# Reading an antibody interface with a Fusobacterium transcriptional regulator

A leucine near the end of the target chain sits among hydrophobic side chains from the antibody's heavy-chain loops. The target is a transcriptional regulator from Fusobacterium, or possibly one domain of it, and the binder is an antibody Fv. All structures and binding changes here are computed, and none is confirmed by measurement.

Target sequence: MEQIILKNQTSILTAEEVASICKVKIGKAYQIIRVLNKELEKKGFLTLRGRVNREYLLERLGLKESA

Starting design: VH: QVQLVQSGAEVKKPGASVKVSCKGSGYNIEILIIHWVRQAPGQRLEWIGEILAMLDMTKYNQKFKGRVTLTVDISASTAYMELSSLRSEDTAVYYCARPDVEDSPTALGIWGQGTLVTVSS VL: DVVMTQSPLSLPVTPGEPASISCRSSQSLVDSNGKTRLNWYLQKPGQSPQLLIYGASNRASGVPDRFSGSGSGTDFTLKISRVEAEDVGVYYCMQDFQKPRTFGQGTKVEIK

Structure prediction before any mutation:
């Protein structure tokens, strides 16, 4: 069944979305994005300035709740 | 390369507190989750909690009933674990650990050398 | 809490032969993205734990390819295709599916 698709519809986050998710100001959100994208680039992923992968952000920062 | 260096062994009496330090180098401690794990003699590893300084987030294993406090001194690149109201069963080796983010954002790939805390009367 | 159960608890081995360690969780470790949240560690005598396998089947950097992990859901296996003398120690499975993170009892591997 495709119920999990709804959770993955936003795969890339903007700085504003990062700020909201992490409950930080926009400047800190850009800092987070830069650090995480540098990590992703080392792993061979292409990144977009001011954007970050949702799954990576949530896992990397311990924000992914499973139970 | 990347190392977590912990403070030395401690001997404490029941009822006292202990504060173990974990100093890292070669990374920005502010955006890394630092975990604490202990191992009593002959027992399995036991997760104590985790801290992410940038988001002011901590999570604790409820087994410790508010006896544990995790902090980070960002400028010193040092994480701390304080355990209060010590009991003899708190005798253990205490480890700090963090992800090696090149492998996994979550799995604990980098560990400190451990700090033996002995609680005896 | 997720209970992690390992078997066997003691595993005497002959160098050059295969070894297999089982781990069972009290509930599924598959997260909402389909990732399996099971890790394997080796603690050599007198040392800190070292990560061998993450995500049930991914070898950590620097881990020899004689180590492999498999399984999903609640049943997991760590295999060593040809045991070497430096592989002695206690092996732990660990779940990072939910908090608190929990470990198995350990499997002591030693040369017989």
């Amino acid at each position: 069944m495709e119920q999990i698709i709804l959770k993955n519809q936003t795969s890339i986050l903007t700085a504003e979305e990062v700020a909201s998710i992490c409950k930080v100001k926009i400047g800190k959100a850009y800092q987070i994005i830069r650090v995480l994208n540098k990590e992703l680039e080392k792993k061979g992923f292409l990144t977009l300035r001011g954007r970050v992968n949702r799954e990576y952000l949530l896992e990397r920062l311990g924000l992914k709740e499973s139970a | 390369q990347v190392q977590l260096v912990q403070s030395g062994a401690e001997v404490k009496k029941p009822g006292a507190s202990v504060k173990v330090s974990c100093k890292g180098s070669g990374y920005n401690i502010e955006i890394l989750i630092i975990h604490w794990v202990r191992q009593a003699p002959g027992q399995r590893l036991e997760w104590i909690g985790e801290i992410l300084a940038m988001l002011d987030m901590t999570k604790y294993n409820q087994k410790f009933k508010g006896r544990v406090t995790l902090t980070v001194d960002i400028s010193a690149s040092t994480a701390y674990m304080e355990l209060s109201s010590l009991r003899s069963e708190d005798t253990a080796v205490y480890y700090c650990a963090r992800p090696d983010v090149e492998d996994s954002p979550t799995a604990l790939g980098i560990w400190g050398q451990g700090t033996l805390v002995t609680v005896s009367s | 809490d997720v209970v992690m159960t390992q078997s066997p608890l003691s595993l005497p081995v002959t160098p050059g032969e295969p070894a297999s360690i089982s781990c069972r969780s009290s509930q599924s470790l598959v997260d909402s993205n389909g990732k399996t949240r099971l890790n394997w560690y080796l603690q050599k005598p007198g040392q800190s734990p070292q990560l061998l396998i993450y995500g049930a089947s991914n070898r950590a950097s620097g881990v020899p390819d004689r180590f492999s992990g498999s399984g999903s859901g609640t049943d997991f296996t760590l295999k060593i295709s040809r045991v070497e003398a430096e592989d002695v120690g206690v092996y732990y499975c660990m779940q990072d599916f939910q908090k608190p993170r929990t470990f198995g009892q350990g499997t002591k591997v030693e040369i017989k």

HC and LC mark the antibody's heavy and light chains, each numbered sequentially. The leucine is target L61, contacted by HC I33, L52 and L55. The light chain faces a charged patch formed by target E55, E59 and K64. The starting design serves as the first lead.

## Round 1: HC I31Y

Problem: In CDR-H1, HC I31 rests against target I32 and V35, and its backbone hydrogen-bonds to target R60. What does a tyrosine do here?

Solution: Predicted affinity increases, and HC I31Y enters the current lead. The tyrosine keeps the contacts with target V35 and R60 and trades I32 for packing and a hydrogen bond with Q31. A side chain with some polarity may suit this partly polar helix face, though contacts also shift elsewhere.

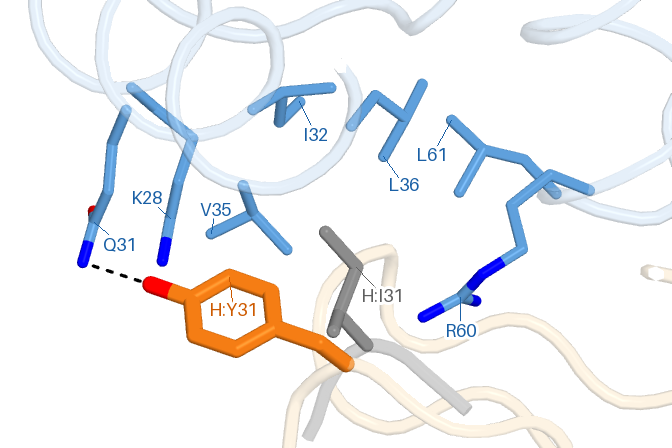
HC I31Y near target Q31, I32, V35 and R60, with the old side chain gray, the new one orange and target residues blue. Each close-up shows one of several predicted models, with close polar atoms joined by dashes; the text goes by what most predictions agree on, which may be fewer bonds.

## Round 2: HC L52Y

Problem: HC L52, in CDR-H2, lies against target L61. How does tyrosine fare in its place?

Solution: Computed binding goes down sharply, so the leucine stays. The tyrosine cannot be placed reliably in the model. Its ring may be too large for the space beside target L61, but there are no dependable contacts to confirm this.

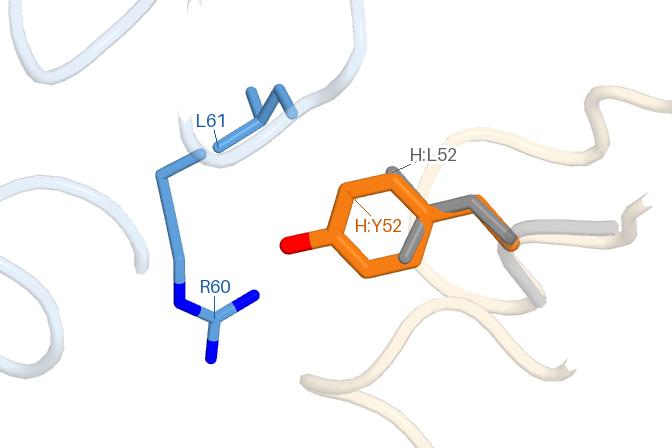
HC L52Y beside target R60 and L61.

## Round 3: HC I33R

Problem: HC I33 meets target L61 from CDR-H1. What follows when it becomes arginine?

Solution: Predicted affinity decreases greatly, and the edit is dropped. Arginine hydrogen-bonds to the backbone of target L61 but gives up the packing, while LC D31 loses its salt bridge to target K64. A hydrogen bond probably cannot repay the cost of putting a charge into a hydrophobic cluster.

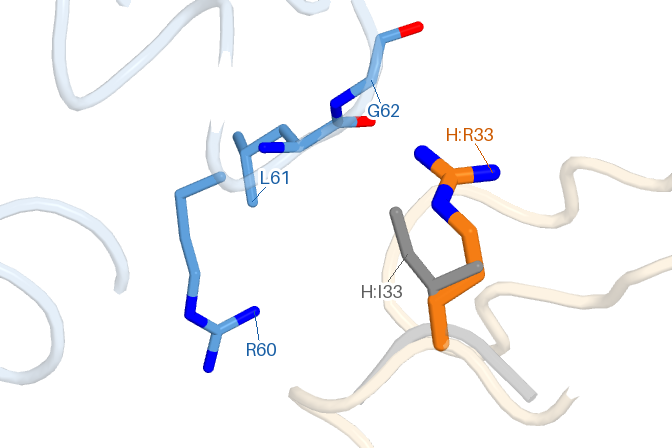
HC I33R with target R60, L61 and G62.

## Round 4: HC L32K

Problem: HC L32, in CDR-H1, only grazes target R60. What difference does lysine make?

Solution: Computed binding goes down, leaving the current lead in place. Lysine forms a salt bridge with target E39 but also lies against the positive R60. Repulsion and the cost of shedding water may outweigh the new ion pair.

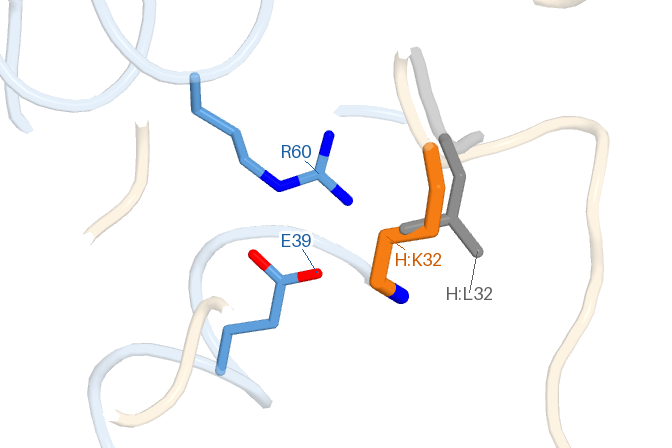
HC L32K near target E39 and R60.

## Round 5: HC D103Y

Problem: In CDR-H3, HC D103 makes marginal contact with target K43. Does the larger tyrosine change anything?

Solution: Predicted affinity holds about steady, and the edit is not kept. Tyrosine hardly reaches target K43 either, so its bulk probably goes unused. Neighboring HC E102 loses a salt bridge to target K42 with little apparent cost.

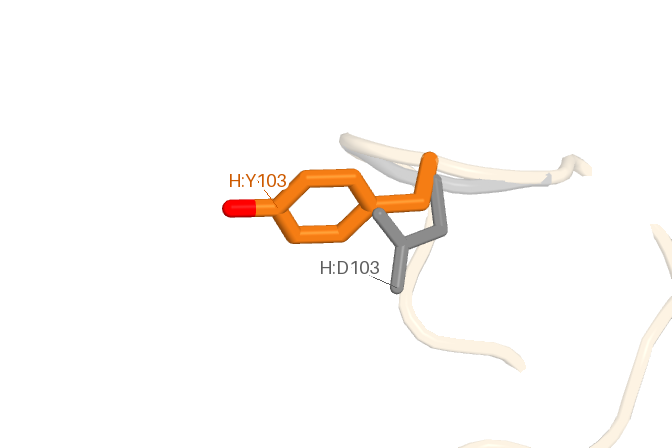
HC D103Y, with no target residue close enough to draw.

## Round 6: LC R37E

Problem: LC R37, in CDR-L1, forms a salt bridge with target E59. What happens when its charge is reversed?

Solution: Computed binding barely moves, and arginine remains. The glutamate sits near the like charge of target E59 but pairs with K64, and HC K59 gains a hydrogen bond to the backbone of target G62. The patch offers partners for either charge, so gains and losses may cancel.

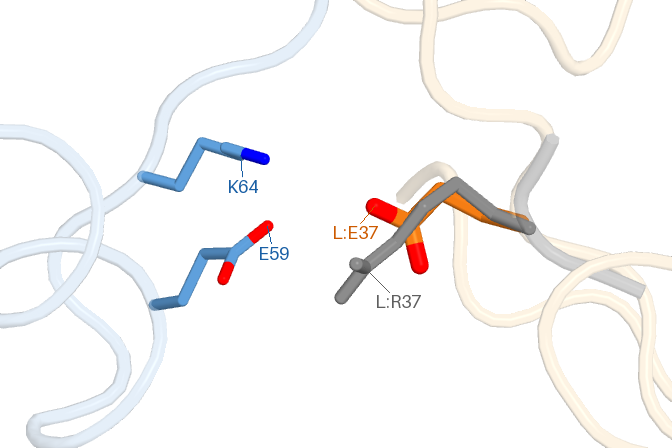
LC R37E with target E59 and K64.

## Round 7: LC D31A

Problem: In the same loop, LC D31 makes a salt bridge to target K64 while lying near the negative E59. What comes of trimming it to alanine?

Solution: There is little change in predicted affinity, so aspartate stays. Alanine has no lasting target contact, and target E59 exchanges its salt bridge with LC R37 for a hydrogen bond with LC N33. Removing an attraction and a repulsion together plausibly leaves the balance intact.

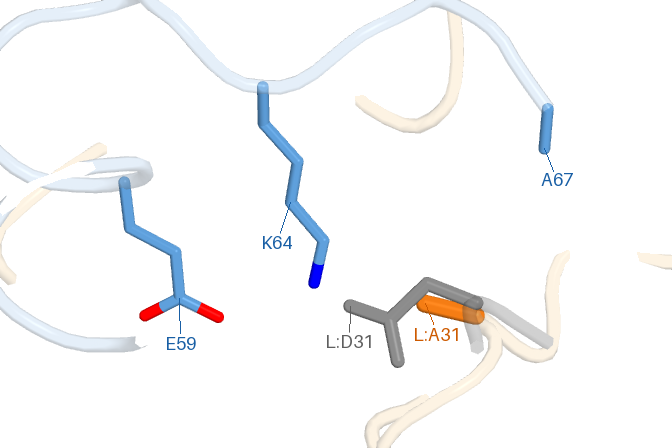
LC D31A near target E59, K64 and A67.

## Round 8: LC N33F

Problem: LC N33, also in CDR-L1, leans on target E55. How does phenylalanine compare?

Solution: Computed binding is about the same, and the edit is set aside. The ring touches both target E55 and K64, but these flexible, charged side chains probably offer little hydrophobic reward.

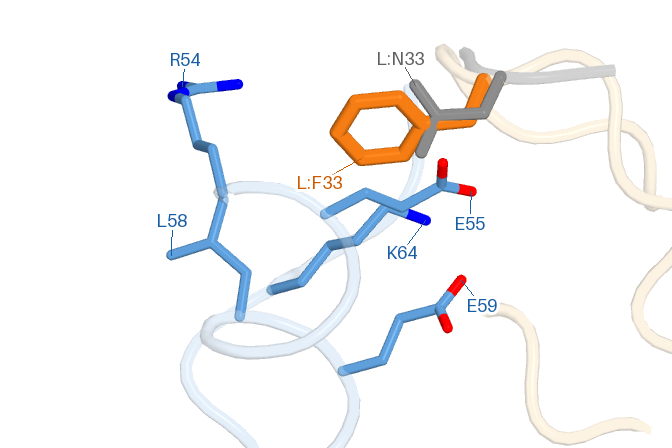
LC N33F among target R54, E55, L58, E59 and K64.

## Round 9: LC N33D

Problem: Suppose LC N33, still against target E55, becomes the similarly shaped aspartate. Does the charge matter?

Solution: Predicted affinity stays roughly level, and asparagine is retained. Aspartate gains a salt bridge to target K64, likely offset by its closeness to E55 and E59. Neither replacement reveals a clear preference at this position.

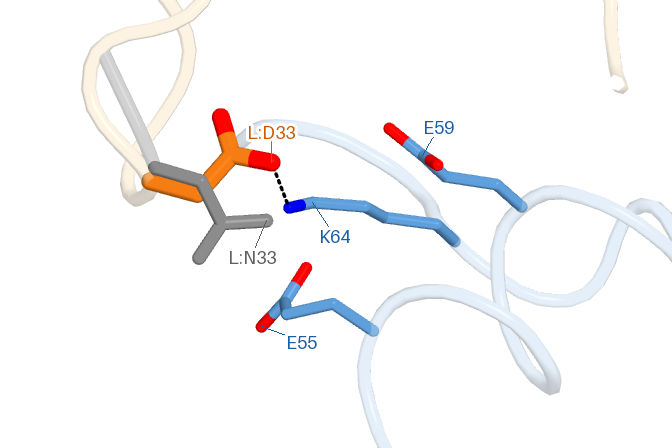
LC N33D beside target E55, E59 and K64.

## Round 10: HC Y31N

Problem: HC Y31 contacts target Q31 and V35, with hydrogen bonds to Q31 and, through its backbone, R60. What if it shrinks to asparagine?

Solution: Computed binding changes little, and the current lead keeps tyrosine. Asparagine preserves the contacts with target V35 and R60 but loses Q31. The Q31 hydrogen bond therefore seems dispensable and is unlikely to explain round 1 alone.

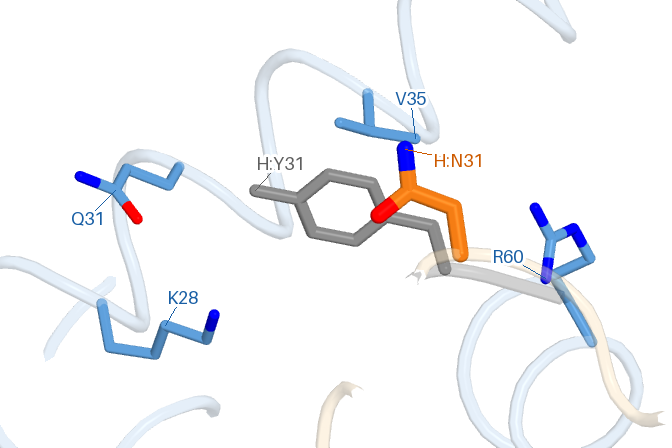
HC Y31N with target K28, Q31, V35 and R60.

## Round 11: LC F97L

Problem: In the current lead, LC F97 of CDR-L3 just brushes A67, the target's last residue. What is the effect of leucine?

Solution: Predicted affinity is essentially unchanged, so phenylalanine stays. The leucine backbone hydrogen-bonds to target S66, while LC R37 loses its salt bridge to target E59. Contacts with a possibly mobile chain end may be worth little.

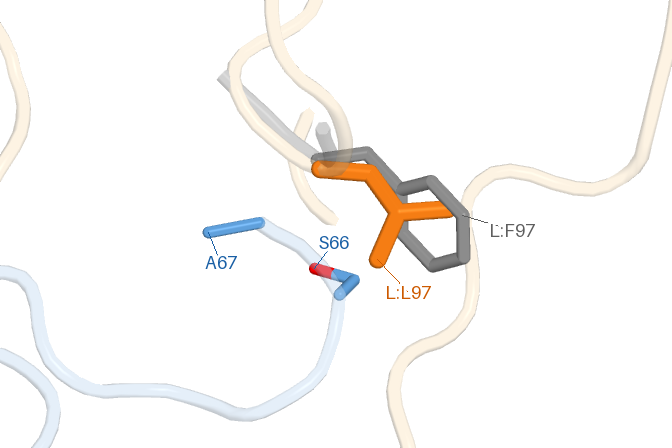
LC F97L near target S66 and A67.

## Round 12: HC L32I

Problem: HC L32 has only a glancing contact with target R60. What does its isomer, isoleucine, do?

Solution: Computed binding goes up, and HC L32I joins the current lead. Isoleucine also only skims target R60. HC P105 gains packing against target E59, but that also occurs in rounds with no benefit, so the contacts do not explain the result. Branching nearer the backbone might help shape CDR-H1.

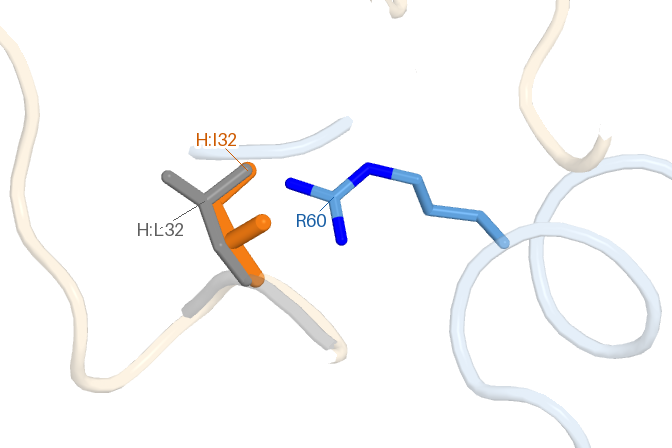
HC L32I beside target R60.

## Round 13: HC I32Y

Problem: HC I32 scarcely reaches target R60. How does a longer, aromatic side chain perform?

Solution: Predicted affinity remains about the same, and isoleucine carries forward. Tyrosine does settle against target R60, and LC N33 switches its hydrogen bond from target K64 to E55. The ring's packing may make up for whatever isoleucine provides.

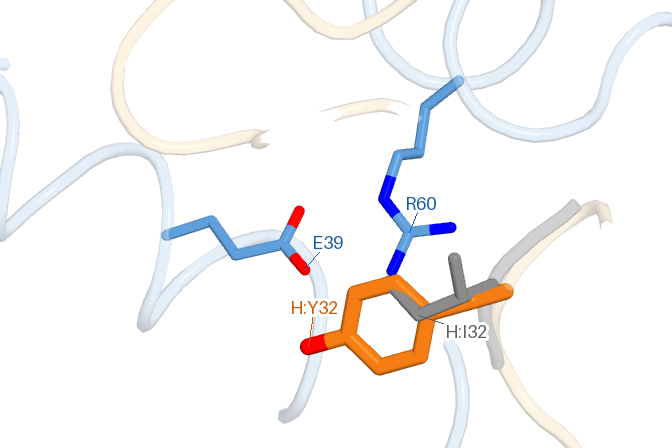
HC I32Y with target E39 and R60.

## Round 14: HC E50N

Problem: HC E50, in CDR-H2, lightly touches target G62. What happens with neutral asparagine?

Solution: No clear shift appears in computed binding, and glutamate is kept. Asparagine makes no persistent target contact, while LC N33 and R37 lose their bonds to target K64 and E59, respectively. The charge at HC E50 appears to contribute little overall.

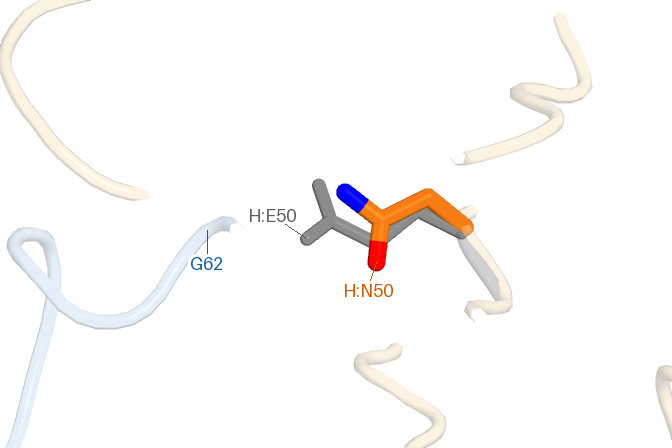
HC E50N near target G62.

## Round 15: LC S32D

Problem: LC S32, in CDR-L1, sits at the fringe of target K64 and A67. What does a negative charge do here?

Solution: Predicted affinity hardly changes, so serine remains. Aspartate finds no stable partner, although LC K35 gains packing with target E55. Having a lysine nearby evidently does not guarantee a salt bridge.

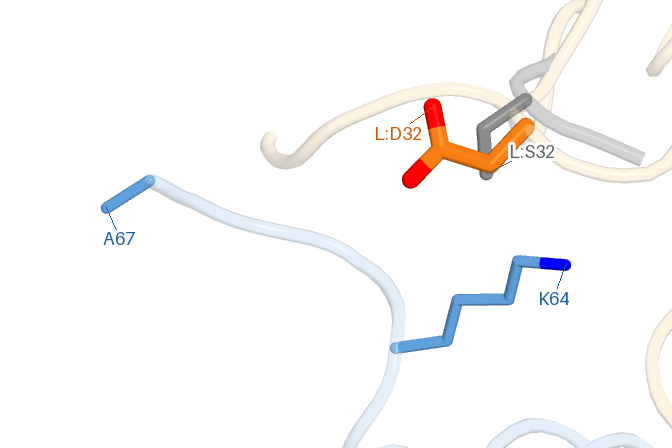
LC S32D with target K64 and A67.

## Round 16: HC M54V

Problem: HC M54, in CDR-H2, packs against target I32 and L61. How does the shorter valine fare?

Solution: Predicted affinity increases, and HC M54V becomes part of the current lead. Valine contacts target K28 and I32, while HC Y31 shifts its packing from target Q31 to I32. A compact side chain may fit this helix more neatly and lose less freedom on binding than methionine.

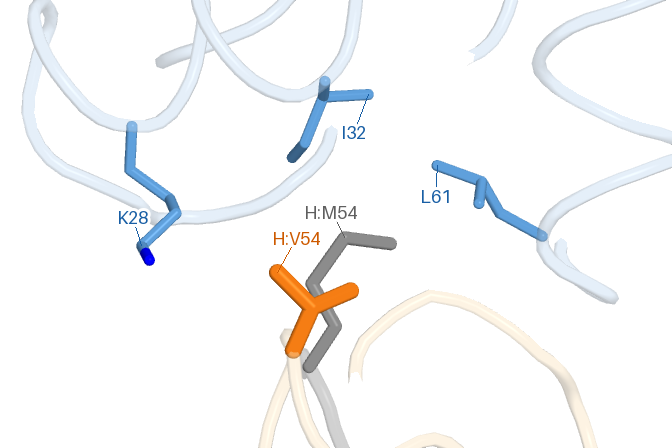
HC M54V near target K28, I32 and L61.

## Round 17: LC F97R

Problem: LC F97 now makes faint contact with target E65. What results from placing arginine there?

Solution: Computed binding stays about level, and the edit is not adopted. Arginine also only grazes target E65 and forms no salt bridge. Together with the leucine variant, this suggests the side chain here matters little.

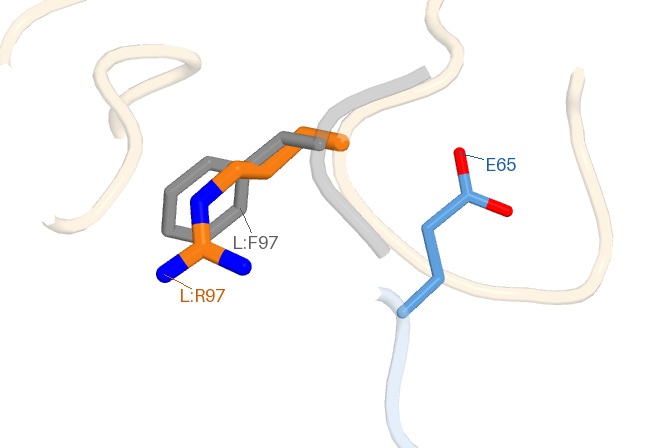
LC F97R beside target E65.

## The final design

The best design in the series carries HC I31Y+L32I+M54V. Its predicted affinity is far higher than that of the start, and its interface is modelled with confidence.

Final design: VH: QVQLVQSGAEVKKPGASVKVSCKGSGYNIEYIIIHWVRQAPGQRLEWIGEILAVLDMTKYNQKFKGRVTLTVDISASTAYMELSSLRSEDTAVYYCARPDVEDSPTALGIWGQGTLVTVSS VL: DVVMTQSPLSLPVTPGEPASISCRSSQSLVDSNGKTRLNWYLQKPGQSPQLLIYGASNRASGVPDRFSGSGSGTDFTLKISRVEAEDVGVYYCMQDFQKPRTFGQGTKVEIK

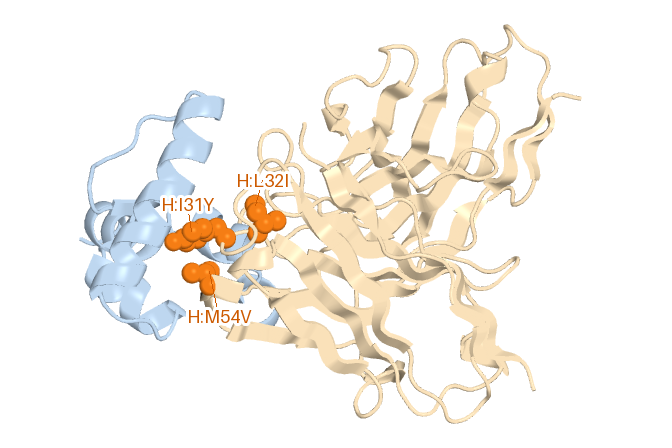
The final complex, with the target pale blue, the binder pale orange and side chains that differ from the start as orange spheres.

## What this target wants from a binder

The predictions favor aliphatic side chains around target L61, especially HC I33 and L52. HC L55 and M57 extend this packing to target L63, and CDR-H3 uses HC V101 and P105 to cover target R60, although no edit tests those positions.

Along the target helix from K28 to V35, the models favor compact valine over methionine at HC 54. At HC 31, tyrosine is preferred to isoleucine, and asparagine does about as well as tyrosine. At HC 32, isoleucine is preferred to leucine, with tyrosine a comparable alternative.

The light chain supplies salt bridges to target E55, E59 and K64, yet none of the edits tried on that chain clearly moves computed binding. What the predictions disfavor lies in the heavy chain, close to target R60 and L61: positive charge at HC 32 or 33, and a bulky tyrosine at HC 52.